The target is Replication factor A protein 3 from Hermanssonia centrifuga.

Target sequence: MSSEYVSPRVNSARLPDFVGRSVRLVGKVIRVDDNSNEMIVQASDSGEVKVKLLNDSSDVTSSYVEIIGTVLDVDTMKMMACIDMGEDLGQNTLIFF

Starting binder sequence: HLSERERKRRLYELAIAVAFEVIRRLRAGEPVTKADFMQIIREVAREAGLGHLIPELLAKAEEYLGSGEGVIDPAVAEYAARNMVRVYRRRAQ

Backbone model:
């Protein structure tokens, strides 16, 4: 597997450097707004990132997630994947079938 | 011509077959581009005699894969495939 296709992992402070590009961001889900189809994720550096969700995406059920998506602005990303990272995330990322 | 209920069931079955092939490639270490994903959709649907459902499946996949080209992050490809199964399962119920 070529690592060149894996999106770089960033914290919230680095988002401005990646506008228009795909990144991975780990954080804690602070709130989910079903009406606007968005959520707020607090990254490891304590910065809050607004995440625009996919239509019909699965419900976010974990307090901790890894978001893979496109950076839209200095504090905003469009989600393309969401990996639940609760208490036991390392072994569960590939068991969804 | 399929009834709406049968159409939804066929879409669900096709989504499962597409996800199976996408995930098989990813587990084997093979990259999956957006074009590969779309071609899997066409091939799976055509083999099932359901070519008329291809446009809907491509549109749904486009929503999840975005407008970019080239090889996509493997986790994004897998998430897209699984999400399509979940959506069409829900719609078929």
């Amino acid at each position: 597997m070529s690592s060149e296709y894996v999106s770089p992992r960033v914290n919230s402070a680095r988002l401005p450097d990646f506008v228009g590009r795909s990144v991975r961001l780990v954080g804690k889900v602070i709130r989910v707004d079903d009406n606007s189809n968005e959520m707020i994720v607090q990254a490891s550096d304590s910065g809050e990132v607004k995440v625009k969700l996919l239509n019909d995406s699965s419900d976010v059920t974990s307090s901790y997630v890894e978001i893979i998506g496109t950076v839209l602005d200095v504090d905003t990303m469009k989600m393309m994947a969401c990996i639940d990272m609760g208490e036991d995330l390392g072994q569960n990322t590939l068991i969804f079938f | 011509h399929l009834s709406e209920r049968e159409r939804k069931r066929r879409l669900y079955e096709l989504a499962i077959a597409v996800a199976f092939e996408v995930i098989r490639r990813l587990r084997a270490g093979e990259p999956v581009t957006k074009a590969d994903f779309m071609q899997i959709i066409r091939e799976v649907a055509r083999e099932a005699g359901l070519g008329h459902l291809i446009p809907e499946l491509l549109a749904k996949a486009e929503e999840y894969l975005g407008s970019g080209e080239g090889v996509i992050d493997p986790a994004v490809a897998e998430y897209a495939a699984r999400n399509m199964v979940r959506v069409y399962r829900r719609r078929a119920q």

All structures and changes in binding described here are computed predictions, not measurements.

## Mutant 1

Y79K+R82K has a strongly negative predicted effect. In the parent sequence, Y79 of helix 4 rests against the target's L54, A81 and C82 and hydrogen-bonds to its S58, while R82 only grazes the target's tail. The mutant cannot be placed reliably. Lysine probably suits that largely nonpolar patch poorly, although the two edits are not separated.

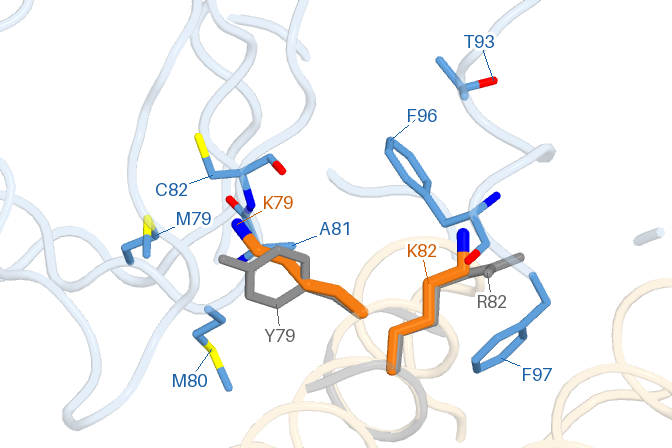
Y79K+R82K laid onto the parent pose near target M79 to C82 and F96, with old side chains gray, new ones orange and target residues blue. Only one of the repeated predictions is pictured each time, with dashes for its possible hydrogen bonds; some don't hold up in repeat predictions, and the text doesn't count them.

## Mutant 2

With Y79W+R82Y, the design is expected to be a much weaker binder, and its position on the target is uncertain. Tryptophan keeps an aromatic ring at binder position 79, but it is larger and lacks the hydroxyl. Aromatic character alone may not be enough here.

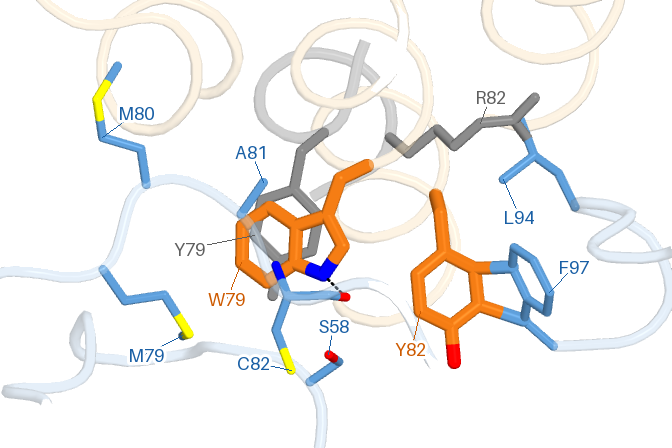
Y79W+R82Y beside target S58, A81, C82 and L94.

## Mutant 3

The predicted effect of V76K+R82V is sharply negative. The parent's V76, on helix 4, sits against the target's strand residues I68 and M80. No dependable pose emerges, but burying a charged lysine against those hydrophobic side chains would plausibly be costly.

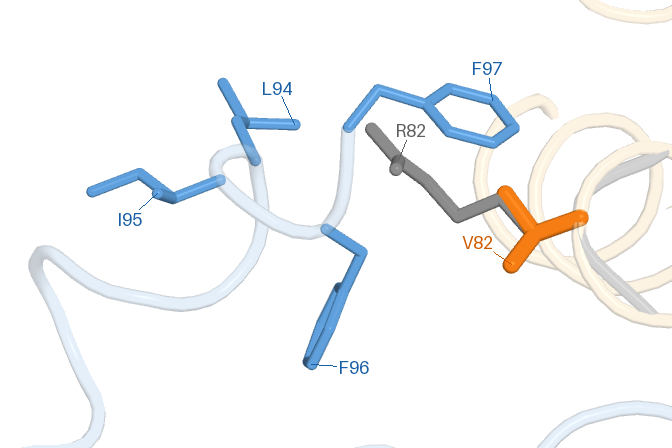
R82V laid onto the parent pose near target L94 to F97.

## Mutant 4

R82Y+V87R is expected to give a weaker binder. The parent's V87 lies against target D56, so arginine might seem a good charge partner, yet the model finds no convincing complex. Crowding is one possibility. Every mutant so far also alters binder R82, which may matter more than its light contact suggests.

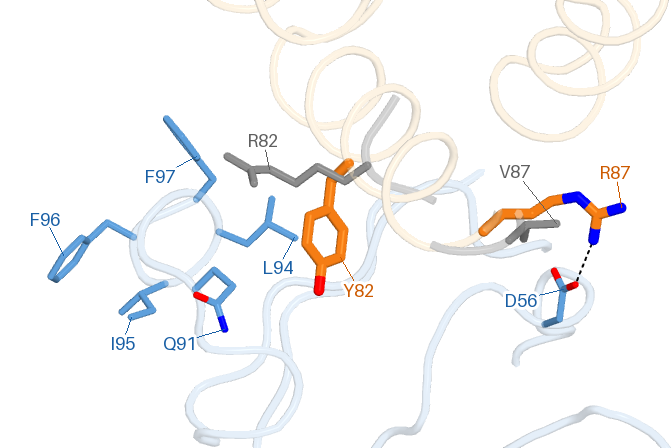
R82Y+V87R near target D56 and L94 to F97.

## Mutant 5

For R27L+R82L+N83Y, the predicted effect is negative. Leucine cannot make the hydrogen bond that the binder's R27, on helix 1, gives to the backbone of target L94. Tyrosine also adds bulk where binder N83 brushes the target's L54 to S58 loop. With the pose unresolved, no single edit can be blamed.

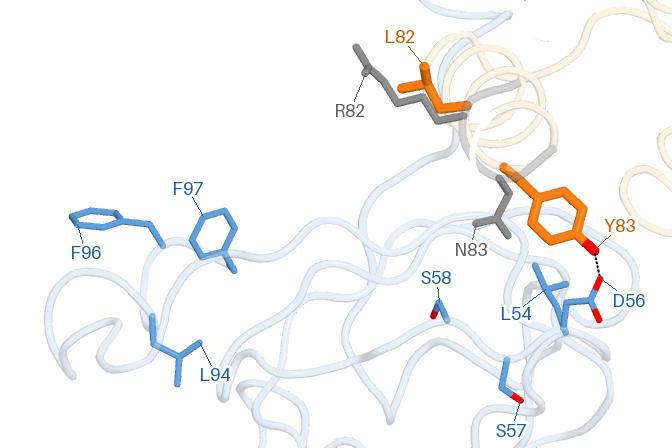
N83Y+R82L near target L54, D56, S57 and L94.

## Mutant 6

A75L+E78K yields what is expected to be a far weaker binder, with no trustworthy pose. Both helix 4 residues make only glancing contact in the parent sequence: A75 with target R24, I68, A81 and I83, and E78 with target L94. Leucine may not fit the alanine's space, and the charge reversal may add to the cost.

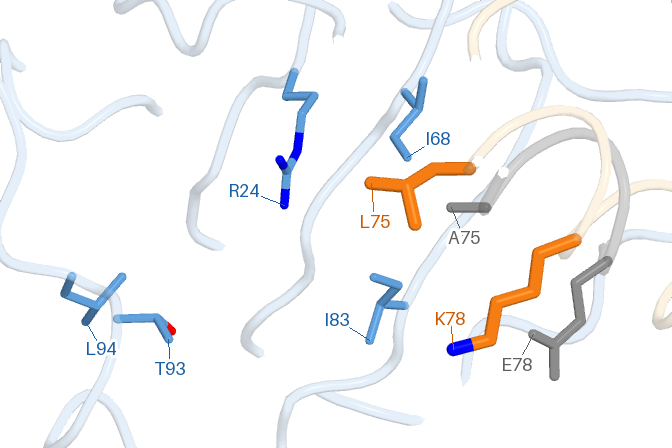
A75L+E78K near target R24, I68, I83 and L94.

## Mutant 7

The predicted effect of Y64E+N83R is neutral, so the parent sequence stays. Binder R83 reaches target L54, hydrogen-bonds to the backbone of N55 and S57, and forms a salt bridge with D59. On helix 3, however, E64 gives up the tyrosine's contact with target L54 and brings a negative charge near D56. Binder Y79 also loses L54. Gains and losses may cancel.

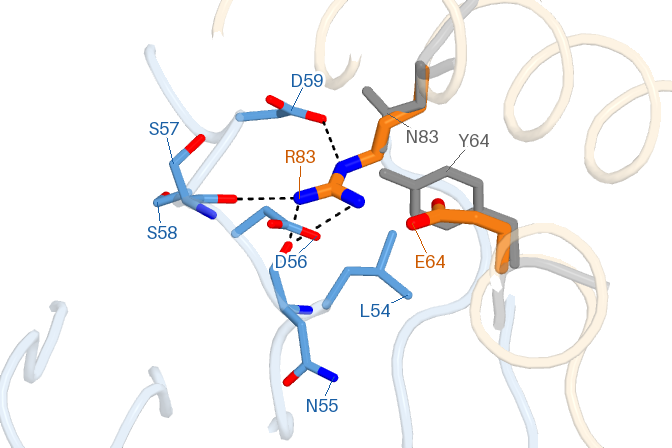
N83R+Y64E beside the target loop from L54 to D59.

## Mutant 8

K8R+V71E+Y79H has a large negative predicted effect. Binder K8 has no lasting target contact, and V71, in a loop, leans on target Y5. The mutant has no reliable pose, but this is another poor result for replacing binder Y79, whose surface the smaller, more polar histidine may fail to cover.

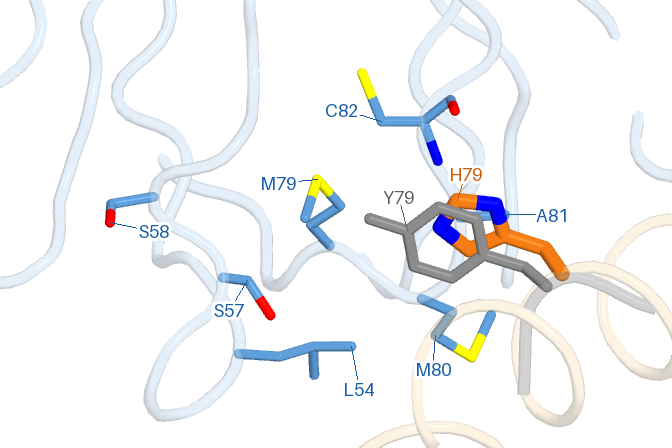
Y79H near target L54, S58, A81 and C82.

## Mutant 9

G66W+V71D is expected to be neither a stronger nor a weaker binder, and is not kept. In the binder's loop, tryptophan turns a faint touch on target M80 into real packing, while aspartate nearly loses target Y5. Binder Y64 also leaves target L54, and binder D73 loses I68 and one hydrogen bond to S7. The loop appears to trade one foothold for others.

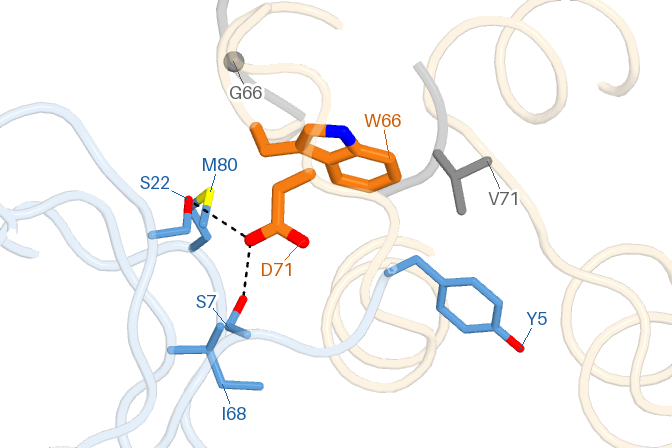
V71D+G66W near target Y5, S7 and M80, with the old binder laid onto the new pose.

## Mutant 10

E63A+Y64R+L65K has a negative predicted effect. In the parent's helix 3, Y64 lies on target L54, E63 skims the same residue, and L65 skims target M80. The mutant cannot be positioned with confidence. Two positive charges beside these nonpolar residues may be unfavorable.

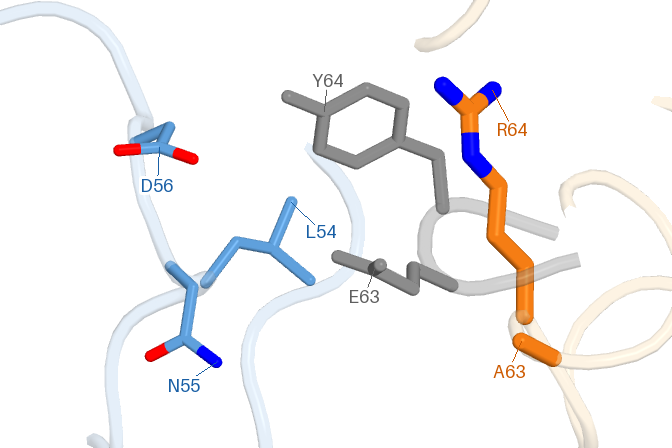
Y64R+E63A laid onto the parent pose near target L54, N55 and D56.

## Mutant 11

A weaker binder is expected from D73M+R90H. The parent's loop residue D73 hydrogen-bonds to the backbone and side chain of target S7, pairs with R24 and touches I68, whereas binder R90 hardly reaches target D56. Methionine cannot reproduce that polar network, a likely reason why no clear pose is found.

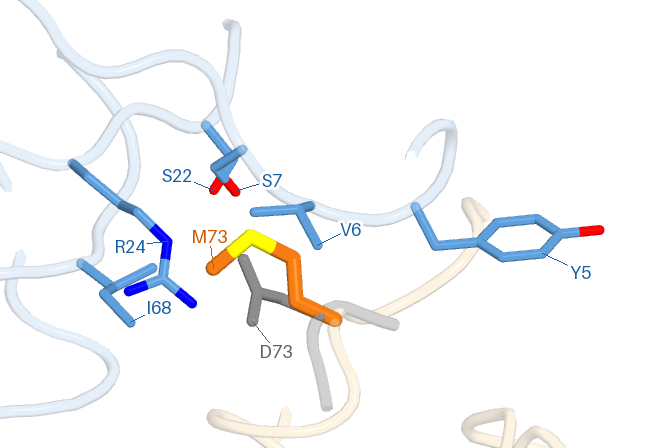
D73M laid onto the parent pose near target S7, R24 and I68.

## Mutant 12

The predicted effect of K8R+N83L is positive, and this mutant becomes the parent sequence. Binder position 8 still has no stable target contact. L83 now nestles against target L54, D56 and S57, which asparagine only brushed. Binder E63 and Y64 gain hydrogen bonds to target N55 and D56 respectively, though R86 loses its backbone bonds to that loop and D73 loses I68. Closer packing by leucine is the likelier explanation, but it is not tested alone.

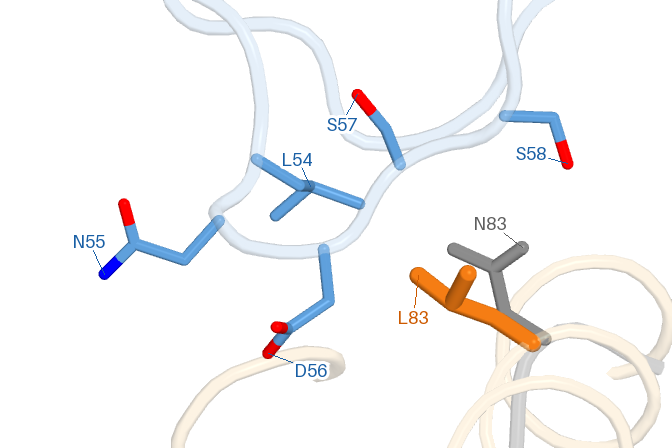
N83L beside target L54, D56 and S57.

## Mutant 13

E63L+D73L is expected to make a much weaker binder, and its placement is doubtful. Leucines can supply neither binder E63's hydrogen bond to target N55 nor D73's links to target S7 and R24. Removing the like charge near target D56 seems insufficient compensation.

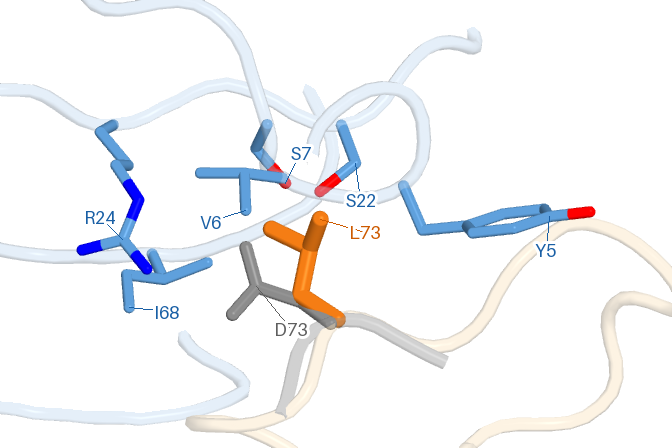
D73L laid onto the parent pose near target S7, R24 and I68.

## Mutant 14

A17R+S67P+D73E has a strongly positive predicted effect, and all three edits are carried forward. Binder positions 17 and 67 make no persistent target contact before or after. E73 keeps both hydrogen bonds to target S7 and adds packing along Y5, V6 and S7, although the R24 salt bridge is not seen in this model.

Unlike methionine or leucine, glutamate retains the carboxylate, and its extra reach may improve the fit. Proline could also stiffen the binder's loop, so the credit cannot be assigned to one edit.

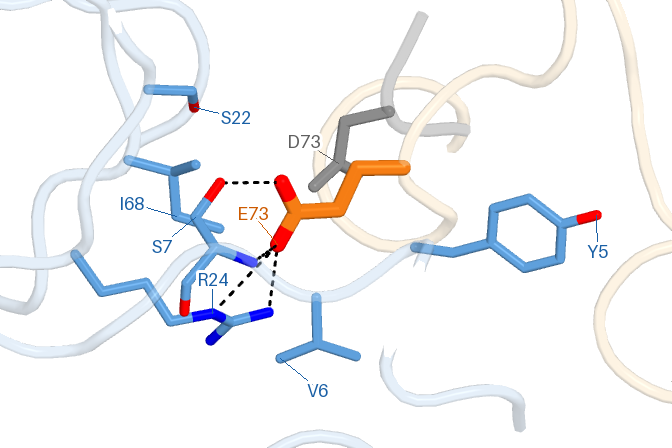
D73E beside target Y5, V6, S7 and R24.

## Mutant 15

With R27K+E63R+Y88L, the predicted effect is strongly negative. Binder positions 27 and 88 lack regular target contacts in both parent and mutant. R63 loses the glutamate's hydrogen bond and packing with target N55 and only grazes L54, despite a charge that might suit nearby D56. That loss may contribute, but the contacts hardly explain so large a drop.

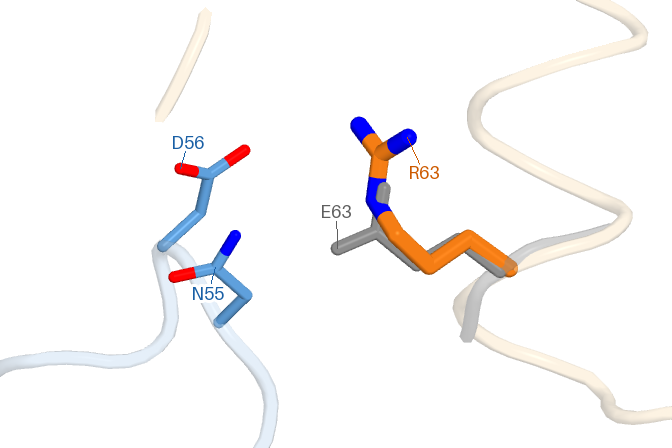
E63R near target N55 and D56.

## Mutant 16

Y64F+L65G+R86D has an essentially neutral predicted effect and is not adopted. Binder F64 still meets target L54 but cannot hydrogen-bond to D56, and E63 loses its bond to target N55. G65, like leucine, scarcely reaches target M80. New hydrogen bonds, from binder D86 to target S58 and from binder R90 to the D56 backbone, may offset the losses.

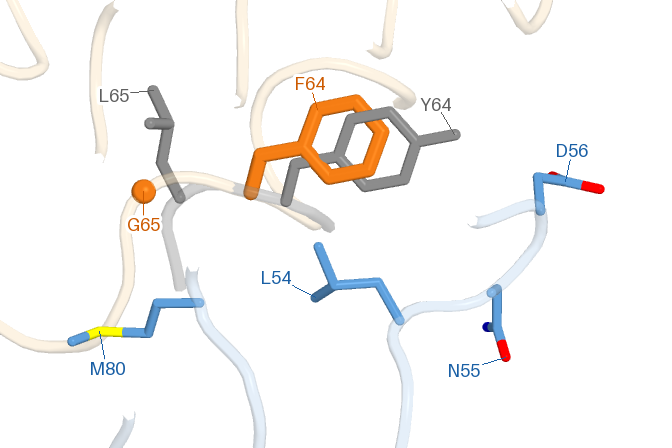
Y64F+L65G near target L54, D56 and M80.

## Mutant 17

E21A+H52S is expected to be a stronger binder and becomes the parent sequence. Neither position, in binder helices 1 and 3 respectively, holds a target contact before or after. The interface does not explain the gain, which might come from the binder's own fold.

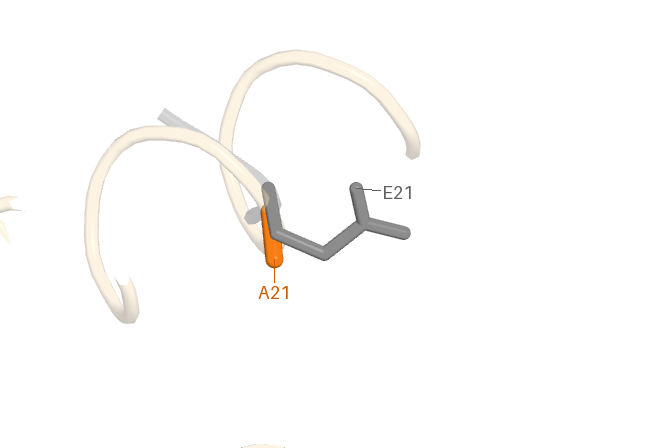
E21A, with no target residue close enough to be drawn.

## What the target favors

The best design is mutant 17, which carries K8R+A17R+E21A+H52S+S67P+D73E+N83L. It has a confidently modelled interface and is expected to be a much stronger binder than the starting design.

Final binder sequence: HLSERERRRRLYELAIRVAFAVIRRLRAGEPVTKADFMQIIREVAREAGLGSLIPELLAKAEEYLGPGEGVIEPAVAEYAARLMVRVYRRRAQ

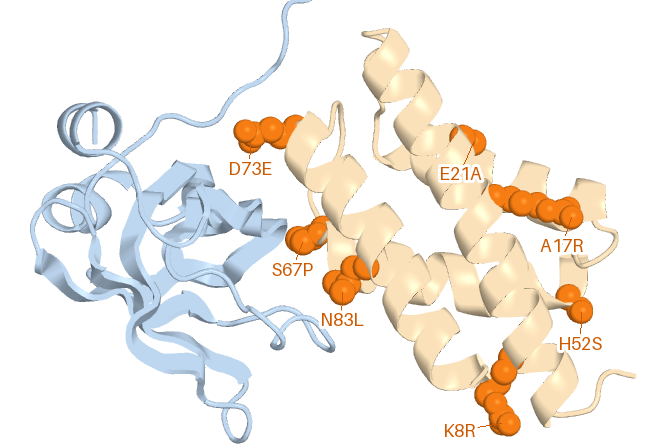
The final complex, with the target pale blue, the binder pale orange and side chains that differ from the start as orange spheres.

The predictions favor a largely hydrophobic center on binder helix 4: valine at 76 against target I68 and M80, tyrosine at 79 against target L54 and M79, A81 and C82, and leucine at 83 against the target's L54 to S57 loop. Beside this center they favor an acid at binder position 73, with glutamate in the best design. There it bonds to target S7, pairs with R24 again and lies along Y5, which binder V71 also touches.

On the other side, the favored design holds the target's polar loop with hydrogen bonds from E63 to target N55 and from Y64 to target D56. Binder V87 rests on D56, and binder R86 and R90 form salt bridges with target D59. Positions 64, 71 and 86 tolerate some substitutions when contacts are gained elsewhere.

The predictions disfavor replacing binder Y79 or E63, putting a hydrophobic residue at 73, and placing lysine at 76 or a large side chain at 75. Mutants altering binder R27, R82 or V87 also fare poorly. Since every edit comes with others, these preferences remain inferences, and a charge that merely looks complementary is no guarantee of better predicted binding.